The binder covers a mostly helical surface of Enhancer of rudimentary homolog, where exposed hydrophobic side chains lie among acidic and basic ones. The binder is a nanobody, numbered sequentially along its chain rather than by an antibody scheme. All structures and binding effects described here come from calculation, not experiment.

Target sequence: LRNIASNSHTILLVQPTKRPEGRTYADYESVNECMEGVCKMYEEHLKRMNPNSPSITYDISQLFDFIDDLADLSCLVYRADTQTYQPYNKDWIKEKIYVLLRRQAQQAGK

Starting nanobody: QVQLVESGGGLVQAEGSLRLSCLVSGDISSAVSLGWYRQAPGKQREFVARINYLGNPNYADSVRGRFTISKDNSKKTLYLQMGSLQPEDTAVYYCRLRLIRPYWGQGTQVTVSS

Co-folded model of the target and the binder:
Amino acid sequence: LRNIASNSHTILLVQPTKRPEGRTYADYESVNECMEGVCKMYEEHLKRMNPNSPSITYDISQLFDFIDDLADLSCLVYRADTQTYQPYNKDWIKEKIYVLLRRQAQQAGK
Amino acid sequence: QVQLVESGGGLVQAEGSLRLSCLVSGDISSAVSLGWYRQAPGKQREFVARINYLGNPNYADSVRGRFTISKDNSKKTLYLQMGSLQPEDTAVYYCRLRLIRPYWGQGTQVTVSS
Repeated sequence: LRNIASNSHTILLVQPTKRPEGRTYADYESVNECMEGVCKMYEEHLKRMNPNSPSITYDISQLFDFIDDLADLSCLVYRADTQTYQPYNKDWIKEKIYVLLRRQAQQAGK
Repeated sequence: QVQLVESGGGLVQAEGSLRLSCLVSGDISSAVSLGWYRQAPGKQREFVARINYLGNPNYADSVRGRFTISKDNSKKTLYLQMGSLQPEDTAVYYCRLRLIRPYWGQGTQVTVSS
């Protein structure tokens, strides 16, 4: 039961600006893959803003500022026990990303 | 909730120095970062410097080498030592605490005269 959430089909809903025609979605096989997808979305944004940089680095506060500036960001996480999708908002997504990135930093020795 | 109080702003001549302070009331143990931003008249607020949760500082290119950020966890105070000040540094300087959401101080005016 504790592993159901980590392997749950997850749909990310993105609205970059107030213009509704810019809305898009992506789907993932797990919550963690979805959170990594949000990080990659920011990384692609950085590459577009800094096309001549040989590498992209950022800290979590820059990522969170980017997320705050999106008009909307949410996700739907499949729950096998109820056979429904549970919606989660920006703050929940940021919390999950923070846990993920801190765990990755610990595995890298810092 | 969280309150941030900046101090140390004022009028200074070019090439002068100022030290800004920011007293943070509340729990900062879960902070993602502490930092300084500034807003000049007619411009958007811009990043100046931050210390992340690992203790690593980062600076905007325009201030690197002239400004130093530091903190004193026992005093819950964030500092910005500003050296070699130029008229382009004139702005309202804001302290920011980043948890899951950002919290801002009221700002302190720094004016650098030529």

The site comprises the target's loop residue D59 and two helical stretches, I60 to D68 and D91 to A105. At the start, binder V32 in CDR1 rests against target I60, S61, F64 and Y98. In CDR2, R50 pairs with target D59, and Y53 lies against I60 and R102. CDR3 contributes R96, R98, I100 and R101, the last forming a salt bridge with target D91. Each trial mutates the nanobody and is compared with the template, the best design up to that point.

Trial 1 introduces S33W in CDR1, and predicted affinity decreases sharply. The serine only grazes target S61, and the tryptophan variant has no reliable pose. An indole may be too large for this position, although there are no dependable contacts to confirm it.

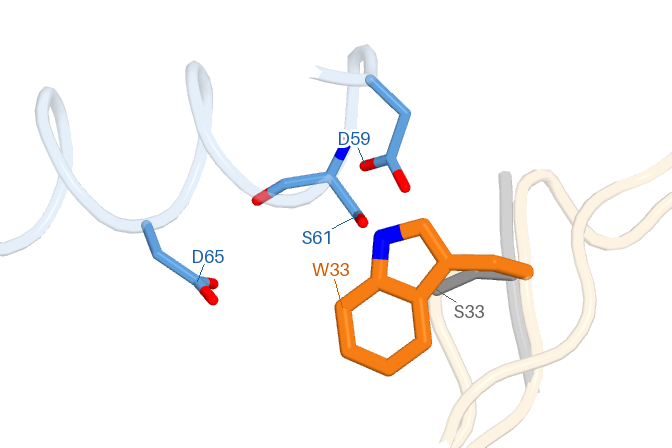
S33W laid onto the earlier design's pose near target D59, S61 and D65, with the old side chain gray, the new one orange and target residues blue. In every panel, a dashed line is a polar contact in that particular model; some don't hold up in repeat predictions, and the text doesn't count them.

In trial 2, I100F in CDR3 comes out behind in the prediction. The isoleucine packs against target D91, K94 and E95 and makes a backbone hydrogen bond to K94. With phenylalanine the complex cannot be placed with confidence, so hydrophobicity alone appears insufficient here.

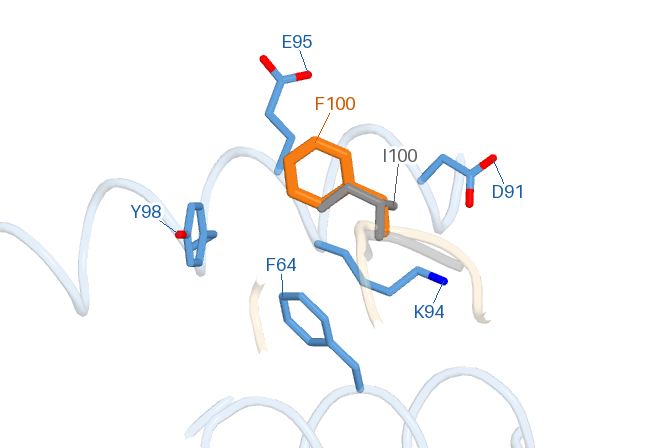
I100F with target F64, D91, K94, E95 and Y98.

Trial 3 makes Y53W in CDR2, and predicted affinity increases. The tryptophan keeps the tyrosine's contacts with target I60 and R102 and also reaches A105. Its broader ring plausibly covers more nonpolar surface, including the aliphatic stem of the arginine. Y53W enters the template.

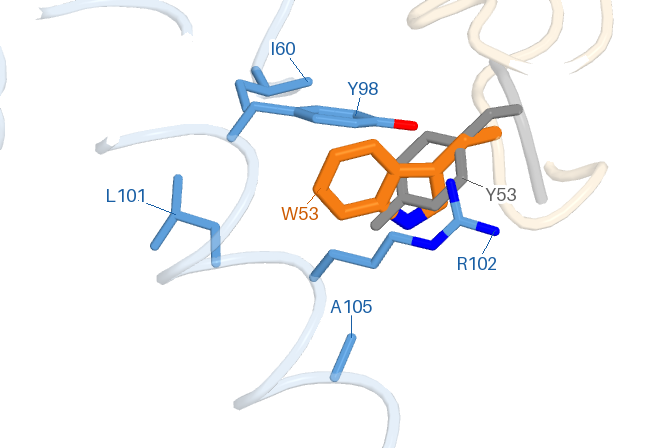
Y53W with target I60, Y98, L101, R102 and A105.

With R50S, trial 4 falls far behind in the prediction. The arginine forms a salt bridge with target D59 and packs against Q62, whereas the short, neutral serine holds no lasting contact. Binder V32 also loses its packing on target S61. Both reach and charge probably matter at this position.

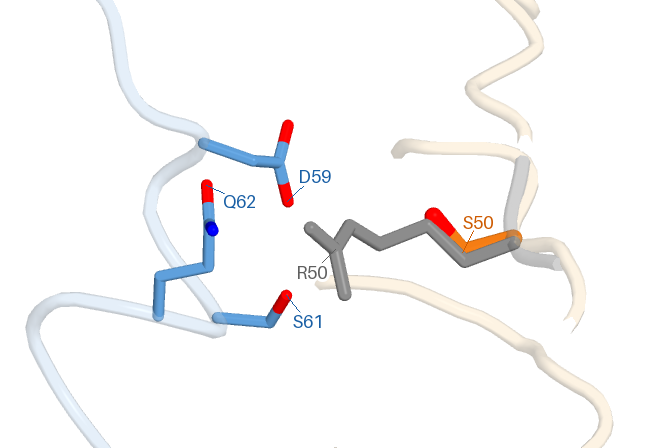
R50S with target D59, S61 and Q62.

Trial 5, L54Q in CDR2, comes out ahead in the prediction. The leucine has no persistent contact with the target, and the glutamine merely brushes A105. A polar side chain may suit this peripheral position, but so light a contact does not explain the gain. The template now carries Y53W+L54Q.

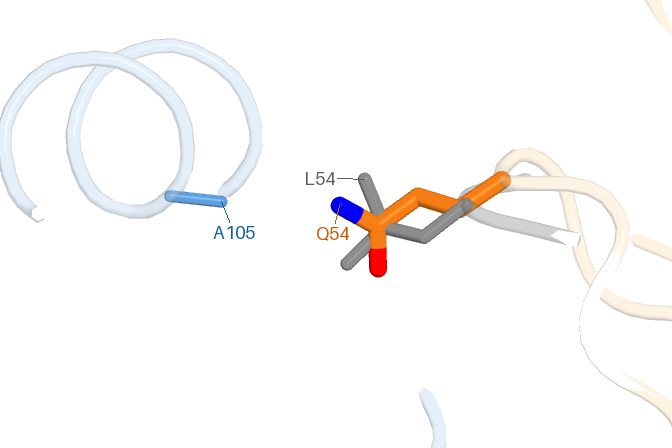
L54Q with target A105.

For S30W in CDR1, trial 6, predicted affinity decreases substantially. The serine scarcely meets target Y98, while the tryptophan makes a backbone hydrogen bond to it. However, the hydrogen bond from binder N52 to target D59, present in the template, disappears. Accommodating the large ring may shift the neighboring loops.

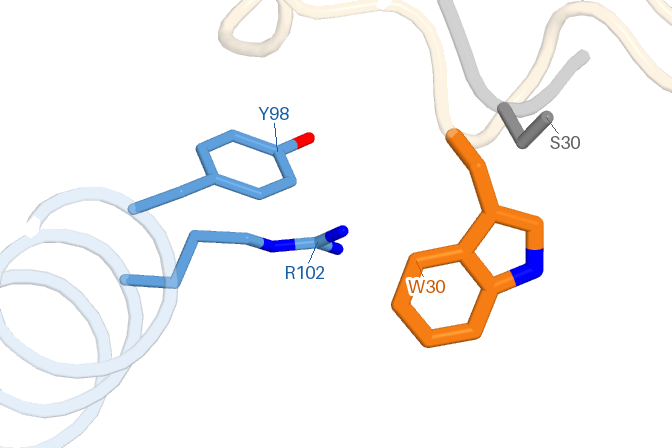
S30W with target Y98 and R102.

R96A, in trial 7, leaves the design far behind in the prediction. The arginine's salt bridge with target D65 is gone, and alanine offers no stable contact in its place. Binder R98 gains packing on target S61, but R50 loses its packing on Q62. The missing charge pair is the likeliest cause.

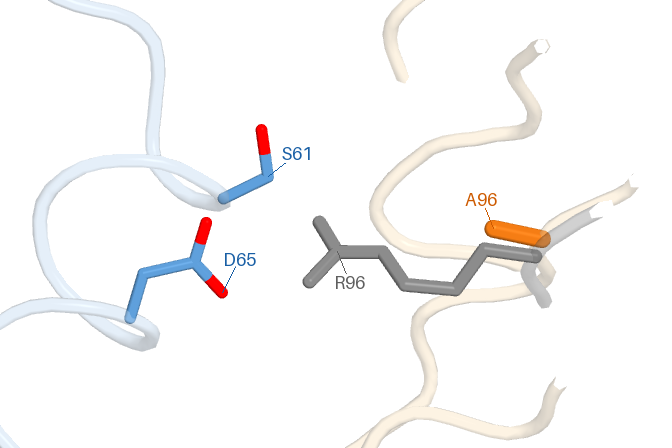
R96A with target S61 and D65.

Trial 8 places R96Y at the same position, and predicted affinity decreases. Tyrosine replaces the salt bridge to target D65 with a hydrogen bond. Binder R98 gains contact with target S61 as V32 loses it, and both the R50 salt bridge and the N52 hydrogen bond to target D59 are lost. A neutral donor seems only a partial substitute for arginine.

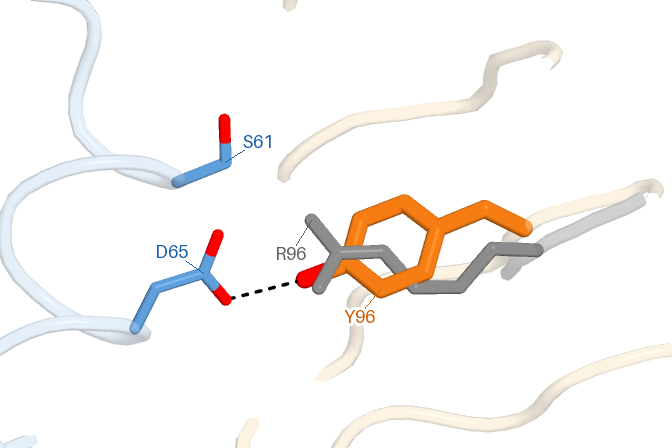
R96Y with target S61 and D65.

In trial 9, S33G comes out far behind in the prediction. The serine's light touch on target S61 vanishes, as does the bond from binder N52 to target D59, although binder R98 and I100 gain packing on S61 and F64, respectively. Since both removing and enlarging the side chain are costly, serine may help set the local shape of the binder.

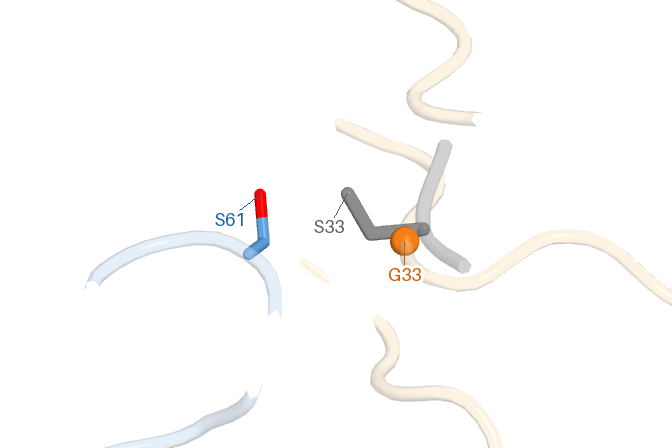
S33G with target S61.

Trial 10 introduces R50I, and predicted affinity decreases. In the current template, the arginine packs on target D59 and Q62, forms a salt bridge with D59 and hydrogen-bonds to S61. Isoleucine retains only the packing on D59. New contacts from binder W53 to target Q106 and from Q54 to the backbone of K110 apparently cannot offset the lost polar interactions.

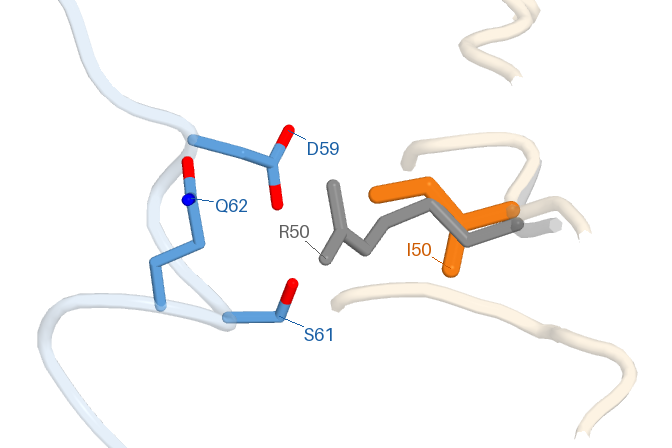
R50I with target D59, S61 and Q62.

Predicted affinity decreases steeply in trial 11, with R98W in CDR3. The arginine lies against target F64 and forms salt bridges with both D65 and D68, despite the like charge of K94 nearby. Tryptophan cannot pair with these carboxylates in the same way, and no trustworthy pose emerges.

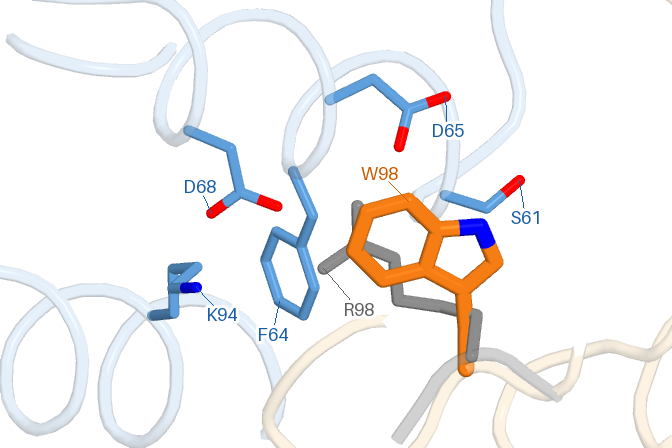
R98W laid onto the earlier design's pose, with target S61, F64, D65, D68 and K94.

Trial 12, R98G, also ends far behind in the prediction. Glycine removes the side chain that serves target F64, D65 and D68, and the binding pose is again uncertain. With large and small replacements faring alike, the loss of arginine's own interactions is a more likely explanation than crowding alone.

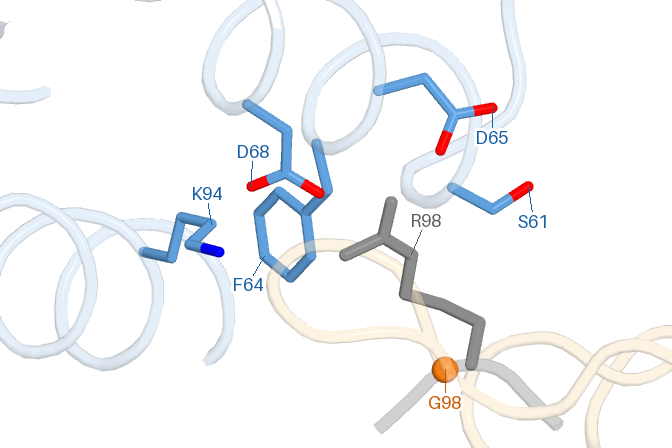
R98G laid onto the earlier design's pose, with target S61, F64, D65, D68 and K94.

S33Y, in trial 13, brings a large decrease in predicted affinity. The serine's marginal contact with target S61 gives way to a complex with no well-defined placement. Tyrosine retains a hydroxyl, but carries it on a long, rigid ring that may not fit.

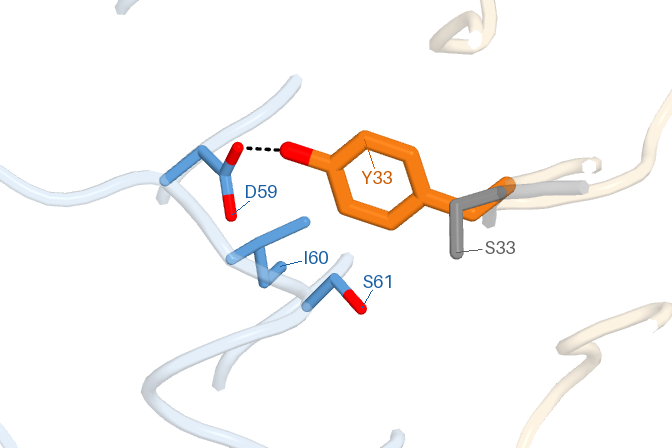
S33Y with target D59, I60 and S61.

In trial 14, R50Y comes out behind in the prediction. Tyrosine packs on target D59 and hydrogen-bonds to it, but lacks the arginine's salt bridge and its contacts with S61 and Q62. Binder S33 and R96 gain hydrogen bonds to target S61, and N52 gains packing on D59. Tyrosine and isoleucine both preserve contact with D59, which may be why they cost less than serine.

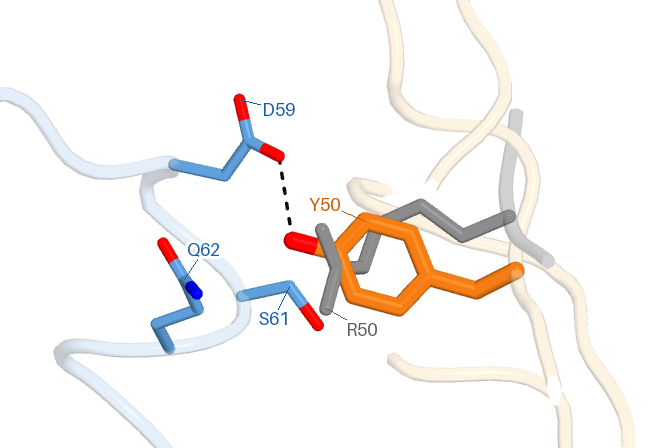
R50Y with target D59, S61 and Q62.

Trial 15 makes I100S, and predicted affinity decreases. The backbone hydrogen bond to target K94 survives, but the packing on D91, K94 and E95 does not. Taken with the phenylalanine result, this suggests that a medium-sized aliphatic group fits best against the carbon portions of these charged residues.

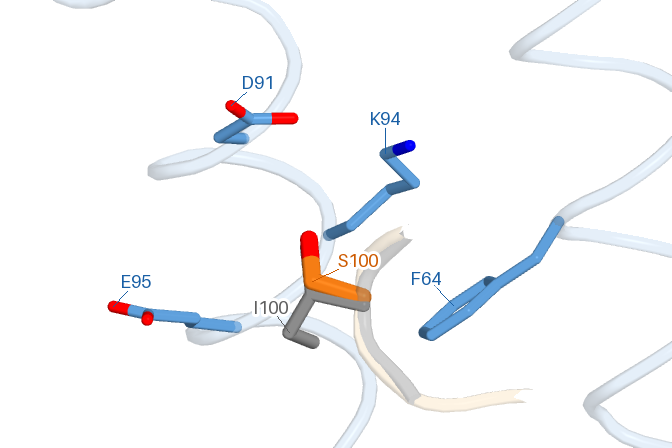
I100S with target F64, D91, K94 and E95.

With S33T, trial 16 lands far behind in the prediction. Threonine packs against target S61, which serine only skims. Meanwhile, binder V32 loses S61, N52 loses its hydrogen bond to D59, and W53 loses I60. One extra methyl group seems enough to unsettle contacts in both CDR1 and CDR2.

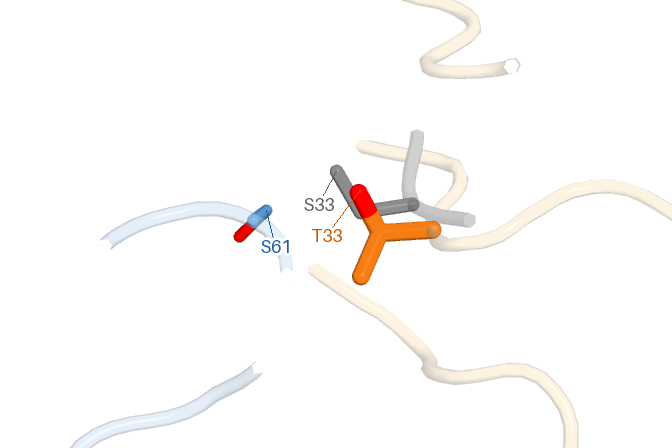
S33T with target S61.

Trial 17 introduces S33I, and predicted affinity decreases greatly. Where serine sits lightly beside target S61, isoleucine yields no dependable pose. It is branched like threonine, but larger and without a hydroxyl, so the result is consistent with a narrow tolerance in size and perhaps polarity.

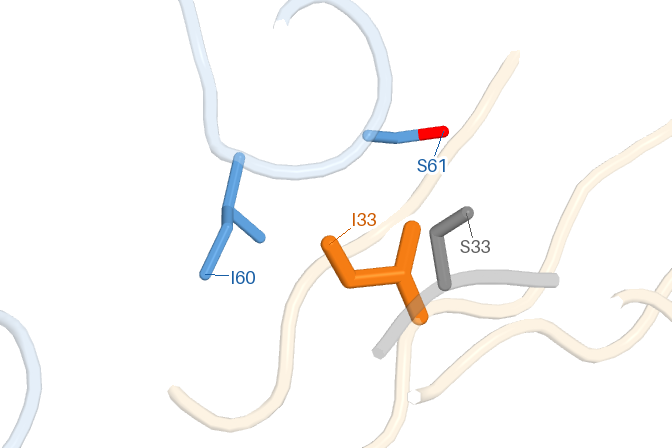
S33I with target I60 and S61.

W53L, in trial 18, comes out behind in the prediction. In this template the tryptophan spans target I60, Y98, R102 and A105, while leucine reaches only R102. Binder N52 loses its bond to target D59, although R98 and I100 gain packing on S61 and F64. Both leucine and tyrosine trail tryptophan, which points to ring area as the useful property.

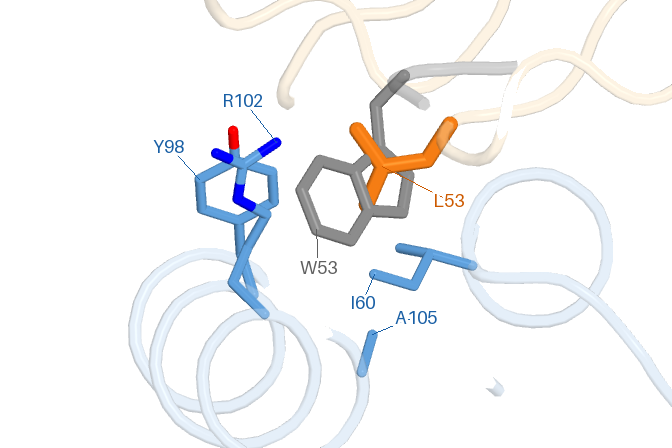
W53L with target I60, Y98, R102 and A105.

The best design overall is Y53W+L54Q, which comes out far ahead of the starting nanobody in the prediction and has a confidently modelled interface.

Final nanobody: QVQLVESGGGLVQAEGSLRLSCLVSGDISSAVSLGWYRQAPGKQREFVARINWQGNPNYADSVRGRFTISKDNSKKTLYLQMGSLQPEDTAVYYCRLRLIRPYWGQGTQVTVSS

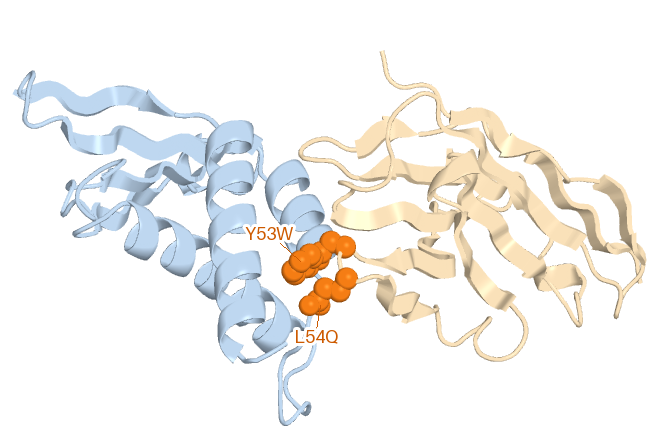
The final complex, with the target pale blue, the binder pale orange and the side chains changed from the start shown as orange spheres.

Against this target, the predictions favor long, positively charged side chains facing the aspartates: binder R50 at D59, R96 at D65, and R98 at D65 and D68. They also favor a broad aromatic ring at binder position 53, covering target I60, Y98, R102 and A105, and isoleucine at position 100, against D91, K94 and E95. Glutamine is preferred to leucine at position 54, for reasons the contacts leave open. Binder V32 on the hydrophobic patch, N52 at D59 and R101 at D91 complete the modelled interface, though none is varied.

The predictions argue against neutral replacements for the arginines at 50, 96 and 98, against phenylalanine or serine at 100, and against tryptophan at 30. Position 33 favors serine over every smaller or larger residue tried, so a side chain that hardly contacts the target is not necessarily free to change.